Nanobody variants against a bacterial RNA-binding S4 domain-containing protein

The target is a bacterial RNA-binding S4 domain-containing protein: MPSTQPITEDYIKLDSFLKWQNLVDTGGAAKQMIQDGEIRVNGKIETRRGRKLVKGDKVTFKGKTLTVEI

Starting nanobody, numbered sequentially along the chain: ELQLVESGGGLVQAGGSLTVSCAASGDTAGIKLSGWSRQAPGKERELVAEIFRDGRTNYADTVKGRFTISRDNAKNTLYLQMNSLKPEDTAMYYCAALSSVSGGGLAVHWGQGTQVTVSG

The two are predicted to dock like this:
């Protein structure tokens, strides 16, 4: 198949990013934290656990900001 | 499916050294980032080392200068060399990978863990 999909960057969902960074132990804990409005992405509160993060996105939790380096 | 199996854990005296290994099998071509996390009893997991596909590495401050992550791509095996071990390094050590999945994106995969116990 020719590549009919647009060029796509790798992404990681917000809840998976939090698990990789070991900020939460489980998907359920990640979901709770995100839905409670404790997480900002690029400066804005993000309540969707499935928010797609790409390289360079910034995730803020409790005053700490992490850059997605995938 | 990607499978990760750790080995090499054990009991070691403070000041000693130990290497743990992680064999990857299955869908290994999609791995973008590999690493080691650890979890001591009653504590949350801590990411201690990671290695990117391009070879860059990052370490937690608590292990810098003592731990070295490395990878043998021909064997699909990830290593963590731990030197100058301290009792506070006692934990279950988990191999981890971020890899491509069907439907797009990256997902976290964990192994079952290998126990490292540092006495003294």
């Amino acid at each position: 198949m020719p590549s009919t999909q647009p060029i796509t960057e790798d992404y990681i969902k917000l809840d998976s990013f939090l698990k990789w960074q070991n900020l939460v132990d489980t998907g359920g804990a990640a979901k709770q934290m995100i839905q409670d409005g404790e997480i900002r992405v690029n400066g804005k509160i993000e309540t969707r656990r499935g928010r797609k993060l790409v390289k360079g996105d910034k995730v803020t939790f409790k005053g700490k900001t992490l850059t997605v380096e995938i | 499916e990607l499978q990760l199996v750790e080995s090499g854990g054990g009991l070691v005296q403070a000041g000693g050294s130990l290497t743990v290994s992680c064999a990857a099998s299955g869908d290994t071509a999609g791995i973008k980032l590999s690493g080691w996390s650890r979890q001591a009893p009653g504590k949350e997991r801590e990411l201690v080392a990671e290695i990117f596909r391009d070879g860059r590495t990052n370490y937690a401050d608590t292990v810098k200068g003592r731990f070295t992550i490395s990878r043998d791509n021909a064997k699909n095996t990830l290593y963590l060399q731990m030197n100058s071990l301290k009792p506070e390094d006692t934990a279950m050590y988990y191999c981890a990978a971020l890899s491509s999945v069907s439907g797009g994106g990256l997902a976290v995969h964990w192994g079952q863990g290998t126990q490292v116990t540092v006495s003294g």

All structures and effects on binding described here come from computation, not experiment.

1. L33M in the nanobody's CDR1 is predicted to be tolerated, with no real gain. Leucine rests against target W20, and the flexible methionine keeps that contact while also reaching target I70. The salt bridge to target D10 passes from binder K32 to R53, and binder G105 gains a backbone hydrogen bond to target Y11. The starting design remains the baseline.

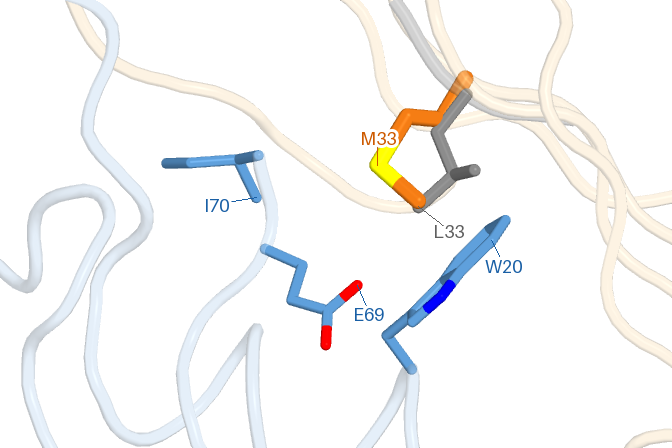
L33M beside target W20, E69 and I70, with the old side chain gray, the new one orange and target residues blue. The close-ups each come from a single predicted structure, whose polar contacts are dashed; some don't hold up in repeat predictions, and the text doesn't count them.

2. R56H in CDR2 makes the nanobody less likely to bind, by the model. Arginine only grazes target E69, and the mutant cannot be placed reliably. A mostly neutral histidine may give up a useful attraction to that acid.

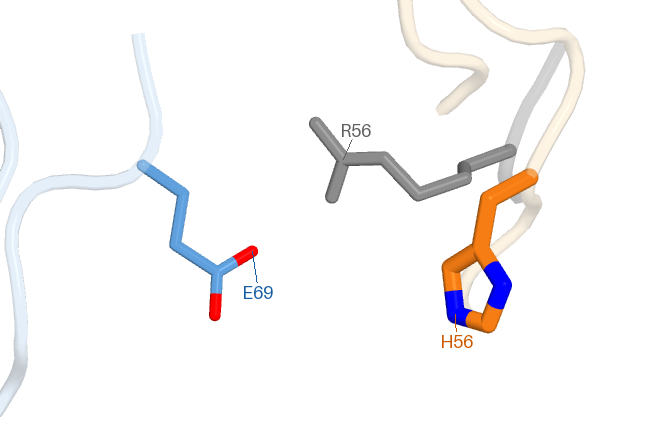
R56H near target E69, overlaid on the baseline pose.

3. S34D, E50D and G103A together are predicted to be very damaging. In the baseline, binder E50 hydrogen-bonds to target W20, while S34 and G103 brush target W20 and Y11, respectively. The shorter D50 might miss that bond, but the mutant's pose is uncertain and no single mutation can be blamed.

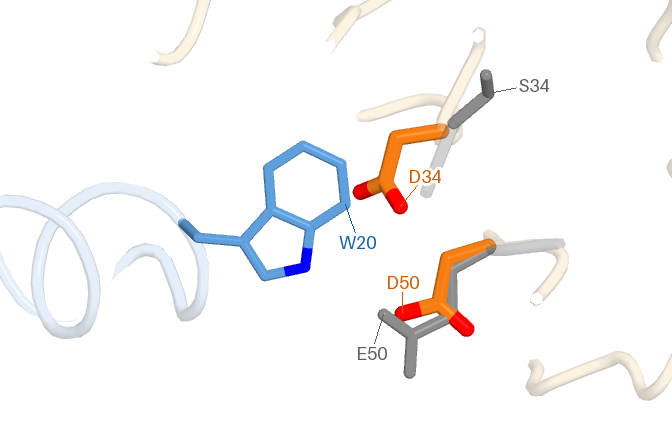
E50D and S34D around target W20, overlaid on the baseline pose.

4. L98W in CDR3 leaves the mutant far less likely to bind, by the model. Leucine nestles against target I12 and W20, whereas tryptophan yields no dependable pose. Its double ring is probably too bulky for this hydrophobic spot.

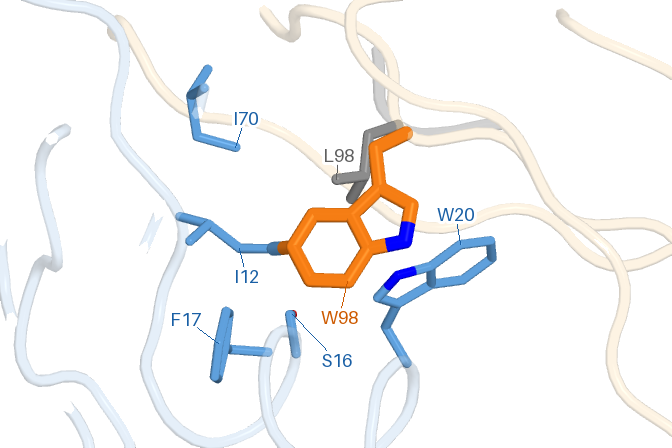
L98W among target I12, S16, F17, W20 and I70.

5. V108L in CDR3 is predicted to be neutral and is not kept. Valine lies against S16 and W20 on the target helix, while leucine meets K19 and W20. This looks like an even trade of one neighbor for another.

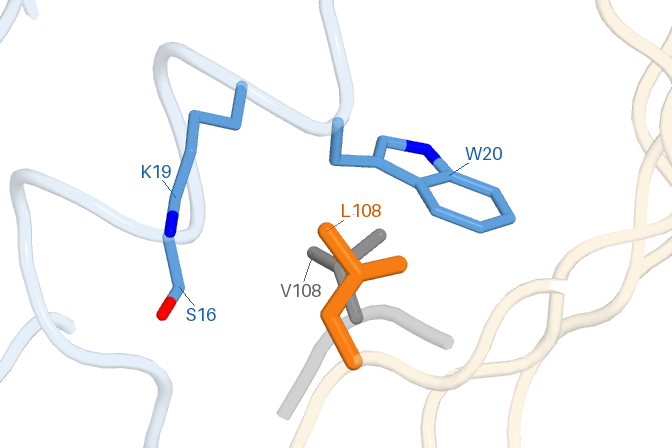
V108L beside target S16, K19 and W20.

6. Combining K32T, L98I and G104M is predicted to be severely damaging. Threonine cannot keep binder K32's salt bridge to target D10, isoleucine reshapes the contact with target I12 and W20, and methionine replaces a glycine whose backbone bonds to target Y11. With no trustworthy pose, any of these could be responsible.

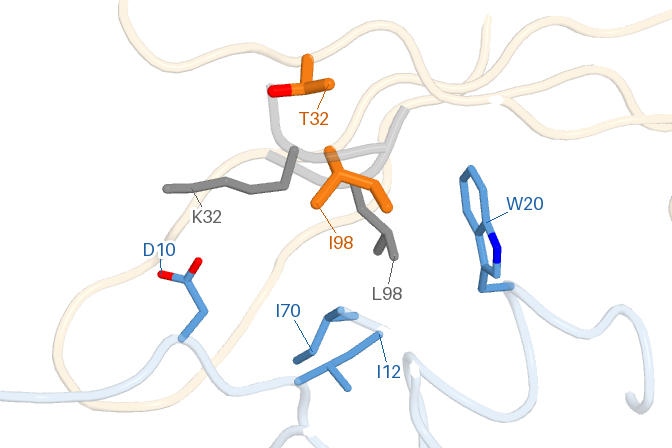
L98I and K32T with target D10, I12, W20 and I70, overlaid on the baseline pose.

7. The mutant carrying N58Y, L98F and L106R is much less likely to bind, by the model. The original residues supply a hydrogen bond to target E69, packing against target I12 and W20, and contacts with target Y11 and I70, respectively. Added bulk and charge may disturb these, though the new arrangement is unresolved.

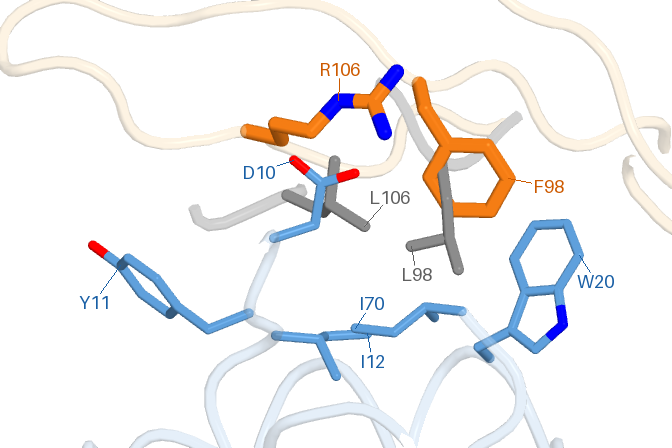
L106R and L98F with target Y11, I12, W20 and I70, overlaid on the baseline pose.

8. R56N is predicted to be damaging. A short, neutral amide replaces the arginine near target E69, and no reliable pose emerges. Since histidine also falls short, arginine's reach or charge probably matters more than its faint contact suggests.

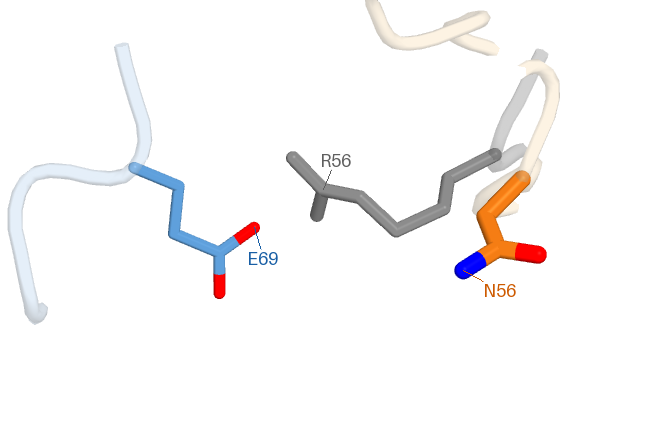
R56N near target E69, overlaid on the baseline pose.

9. G35K in CDR1 is predicted to be strongly advantageous and becomes the baseline. Glycine hardly reaches target W20, but lysine lies against it and hydrogen-bonds to its backbone. A long hydrocarbon stem ending in an amine suits both jobs. This apparently outweighs the loss of hydrogen bonds from binder S37 to target N22 and from binder E50 to target W20.

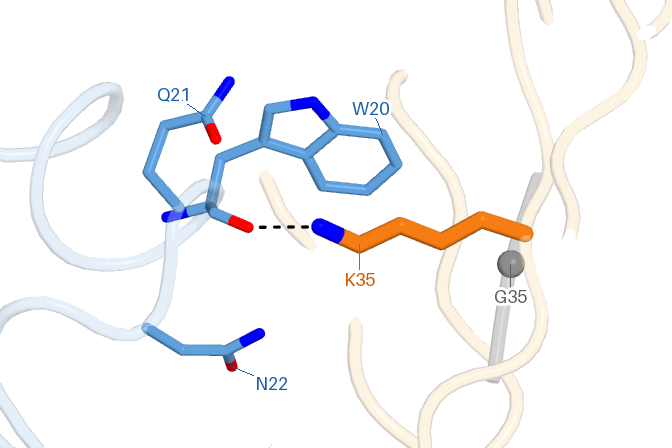
G35K beside target W20, Q21 and N22.

10. With L98F alone, binding is far less likely, by the model. Leucine's fit against target I12 and W20 gives way to an uncertain pose. As with tryptophan, a rigid aromatic ring seems poorly suited to the space.

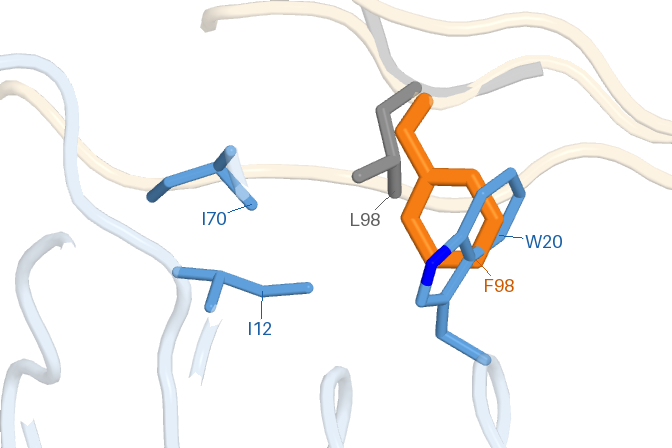
L98F with target I12, W20 and I70, overlaid on the baseline pose.

11. L98I by itself is predicted to be very damaging. Isoleucine still meets target W20 but loses leucine's contact with target I12. The side chains are equal in size and both hydrophobic, so shape is the likely cause: isoleucine branches closer to the backbone.

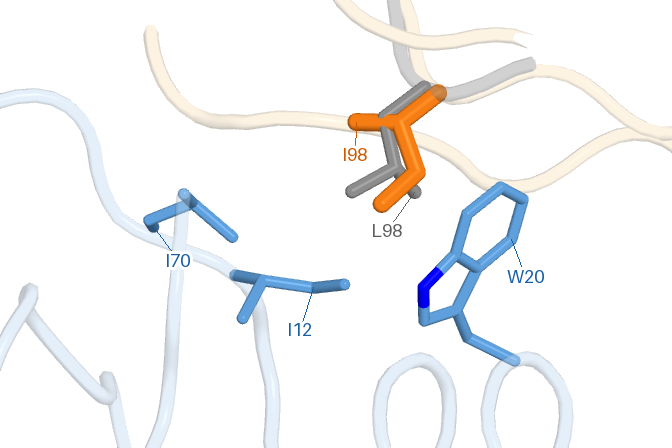
L98I beside target I12, W20 and I70.

12. K35Y makes binding much less likely, by the model. Lysine both leans on target W20 and bonds to its backbone, while the tyrosine mutant has no well-defined placement. Tyrosine can donate a hydrogen bond too, but its stiff ring probably cannot follow the same path.

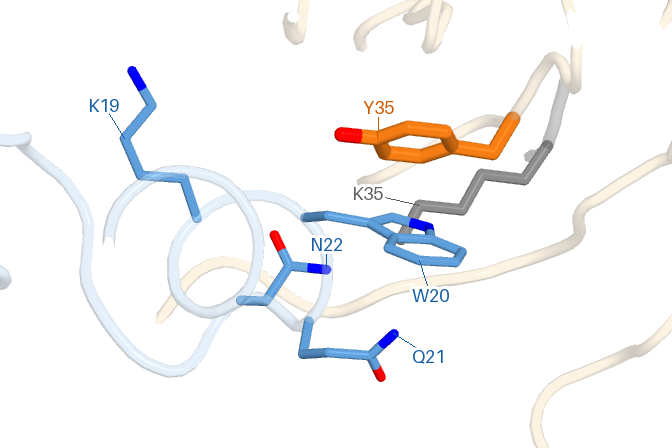
K35Y among target K19, W20, Q21 and N22.

13. The prediction for L98V is that it is highly damaging. Valine is presumably too short to span target I12 and W20 as leucine does, although the pose is too uncertain to confirm this. Larger, smaller and equal-sized replacements all fare badly, which points to a close shape requirement.

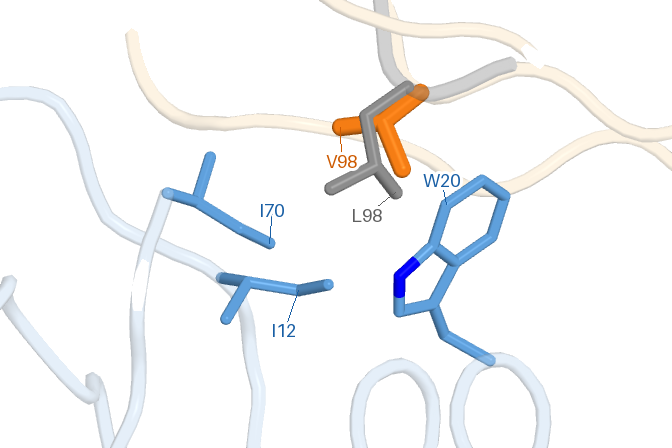
L98V beside target I12, W20 and I70.

14. G103P in CDR3 is predicted to be tolerated, leaving the baseline as it is. Both residues merely skim target Y11. The hydrogen bond from binder G104 to that tyrosine becomes backbone-to-backbone, with no evident benefit.

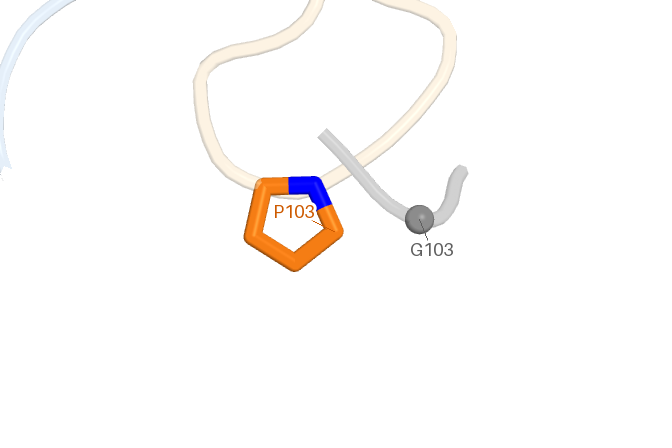
G103P, with the baseline binder overlaid on the mutant's pose.

15. G105L in CDR3 is more likely to bind, by the model, and is carried forward. Where glycine scarcely meets target Y11, leucine sits against both Y11 and K13, plausibly covering the ring and the lysine's nonpolar stem. Binder G104's hydrogen bond shifts just as in the neutral G103P mutant, so the added packing is the likelier explanation.

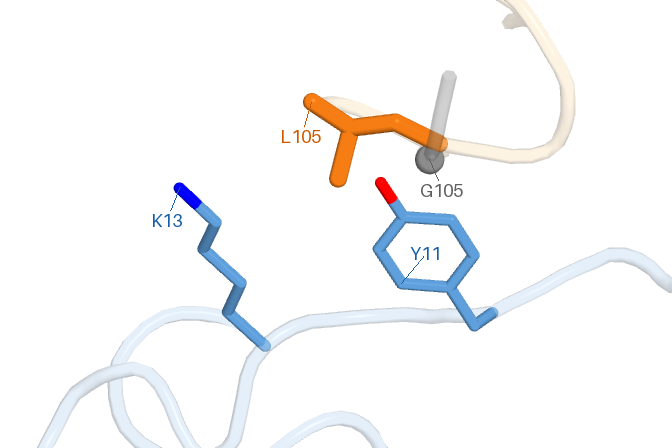
G105L beside target Y11 and K13.

16. L33V, S100R and V108I are jointly predicted to be advantageous, and all enter the baseline. Binder V33 keeps the contact with target W20. R100 forms a salt bridge to target D10 where serine had no steady partner, and I108 adds target K19 to valine's contacts with S16 and W20. Binder K32 also settles against target D10. Both charge pairing and fuller helix coverage may help, but their contributions cannot be separated.

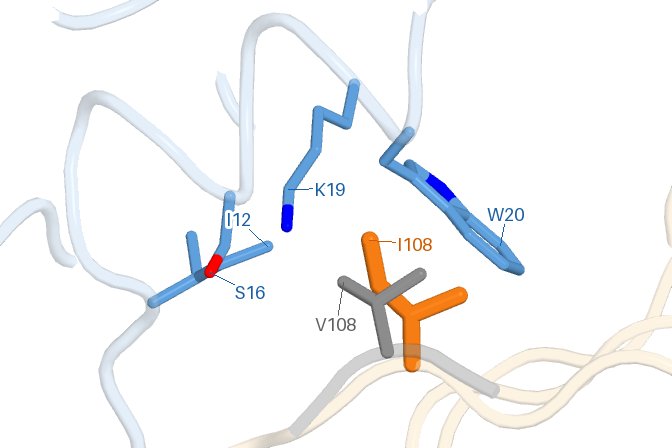
V108I among target I12, S16, K19 and W20.

17. The combination of A96V, L98I and R100Q is predicted to be very damaging. Binder position 96 still contacts target W20, but I98 loses target I12, and neutral Q100 gives up the salt bridge to target D10. Binder K32's packing against D10 goes too, as does the like-charge approach of binder E50 to target E69. L98I is costly alone and could explain much of the drop.

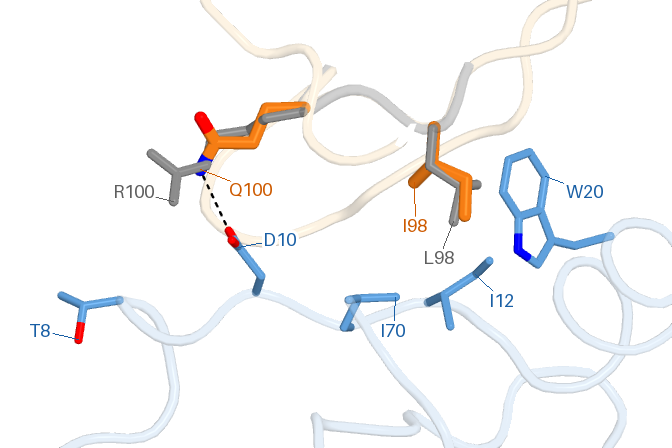
L98I and R100Q with target T8, D10, I12, W20 and I70.

18. K35G leaves the nanobody less likely to bind, by the model. Glycine loses lysine's packing and backbone hydrogen bond at target W20. Binder E50 regains its bond to W20 and binder R100 bonds to the backbone of target T8, but these apparently do not compensate.

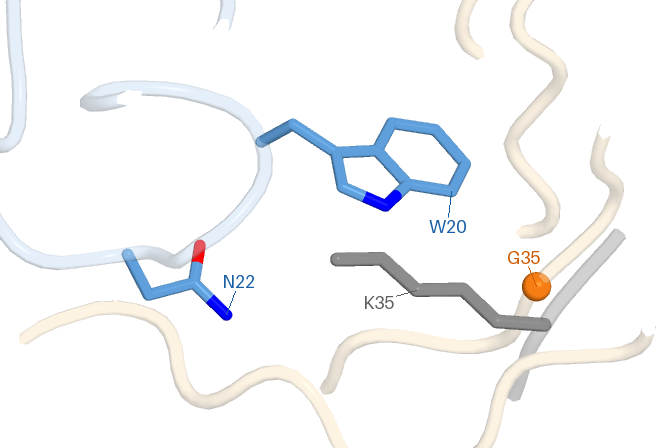
K35G beside target W20 and N22.

19. Together, R56D, G104K and L106K are predicted to be severely damaging. In this baseline, binder R56 forms a salt bridge with target E69, which aspartate would be expected to repel. Binder G104 and L106 pair with the backbone of target Y11, and L106 also rests against target D10, Y11 and I70. Lysines could upset that fit, but the mutant lacks a reliable pose and the effects are entangled.

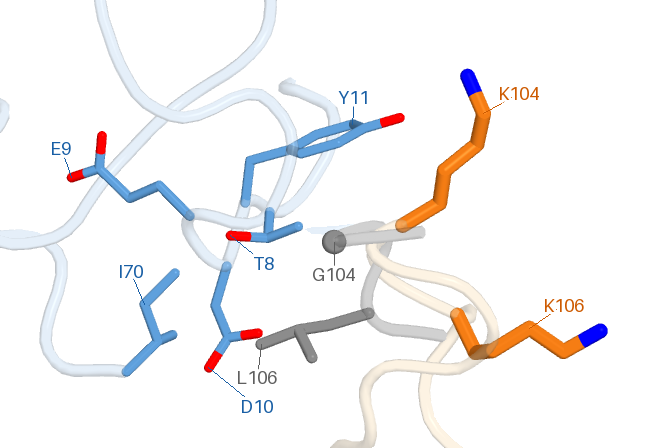
L106K and G104K with target D10, Y11 and I70, overlaid on the baseline pose.

The best design is mutant 16, which carries L33V, G35K, S100R, G105L and V108I. By the model, it is far more likely to bind than the start, and its interface is confidently predicted.

Final sequence: ELQLVESGGGLVQAGGSLTVSCAASGDTAGIKVSKWSRQAPGKERELVAEIFRDGRTNYADTVKGRFTISRDNAKNTLYLQMNSLKPEDTAMYYCAALSRVSGGLLAIHWGQGTQVTVSG

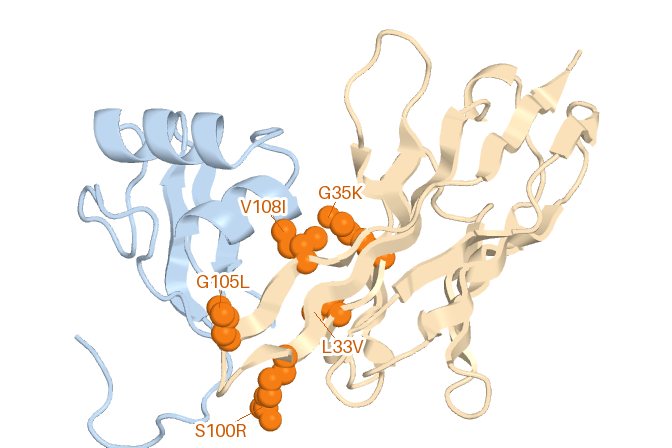
The final complex, with the target pale blue, the binder pale orange and side chains that differ from the start as orange spheres.

The predictions favor a binder that surrounds target W20. That means leucine at binder position 98, reaching target I12 as well, and lysine at 35, combining packing with a hydrogen bond to the target backbone. Modest nonpolar side chains at binder positions 33, 96 and 108 complete the patch, with some latitude at 33 and 108.

Along target Y11, they favor backbone pairing through binder G104 and L106, with leucine at 105 adding side-chain contact. The target's acids are met by positive charge: binder K32 and R100 at target D10, and binder R56 at target E69, supported by binder F52 and N58.

The changes to avoid, by the model, are aromatic or beta-branched residues at binder position 98, glycine or tyrosine at 35, and loss of the arginine at 56. Charged residues at 106 and long side chains at 104 are also suspect, though they appear only alongside other mutations.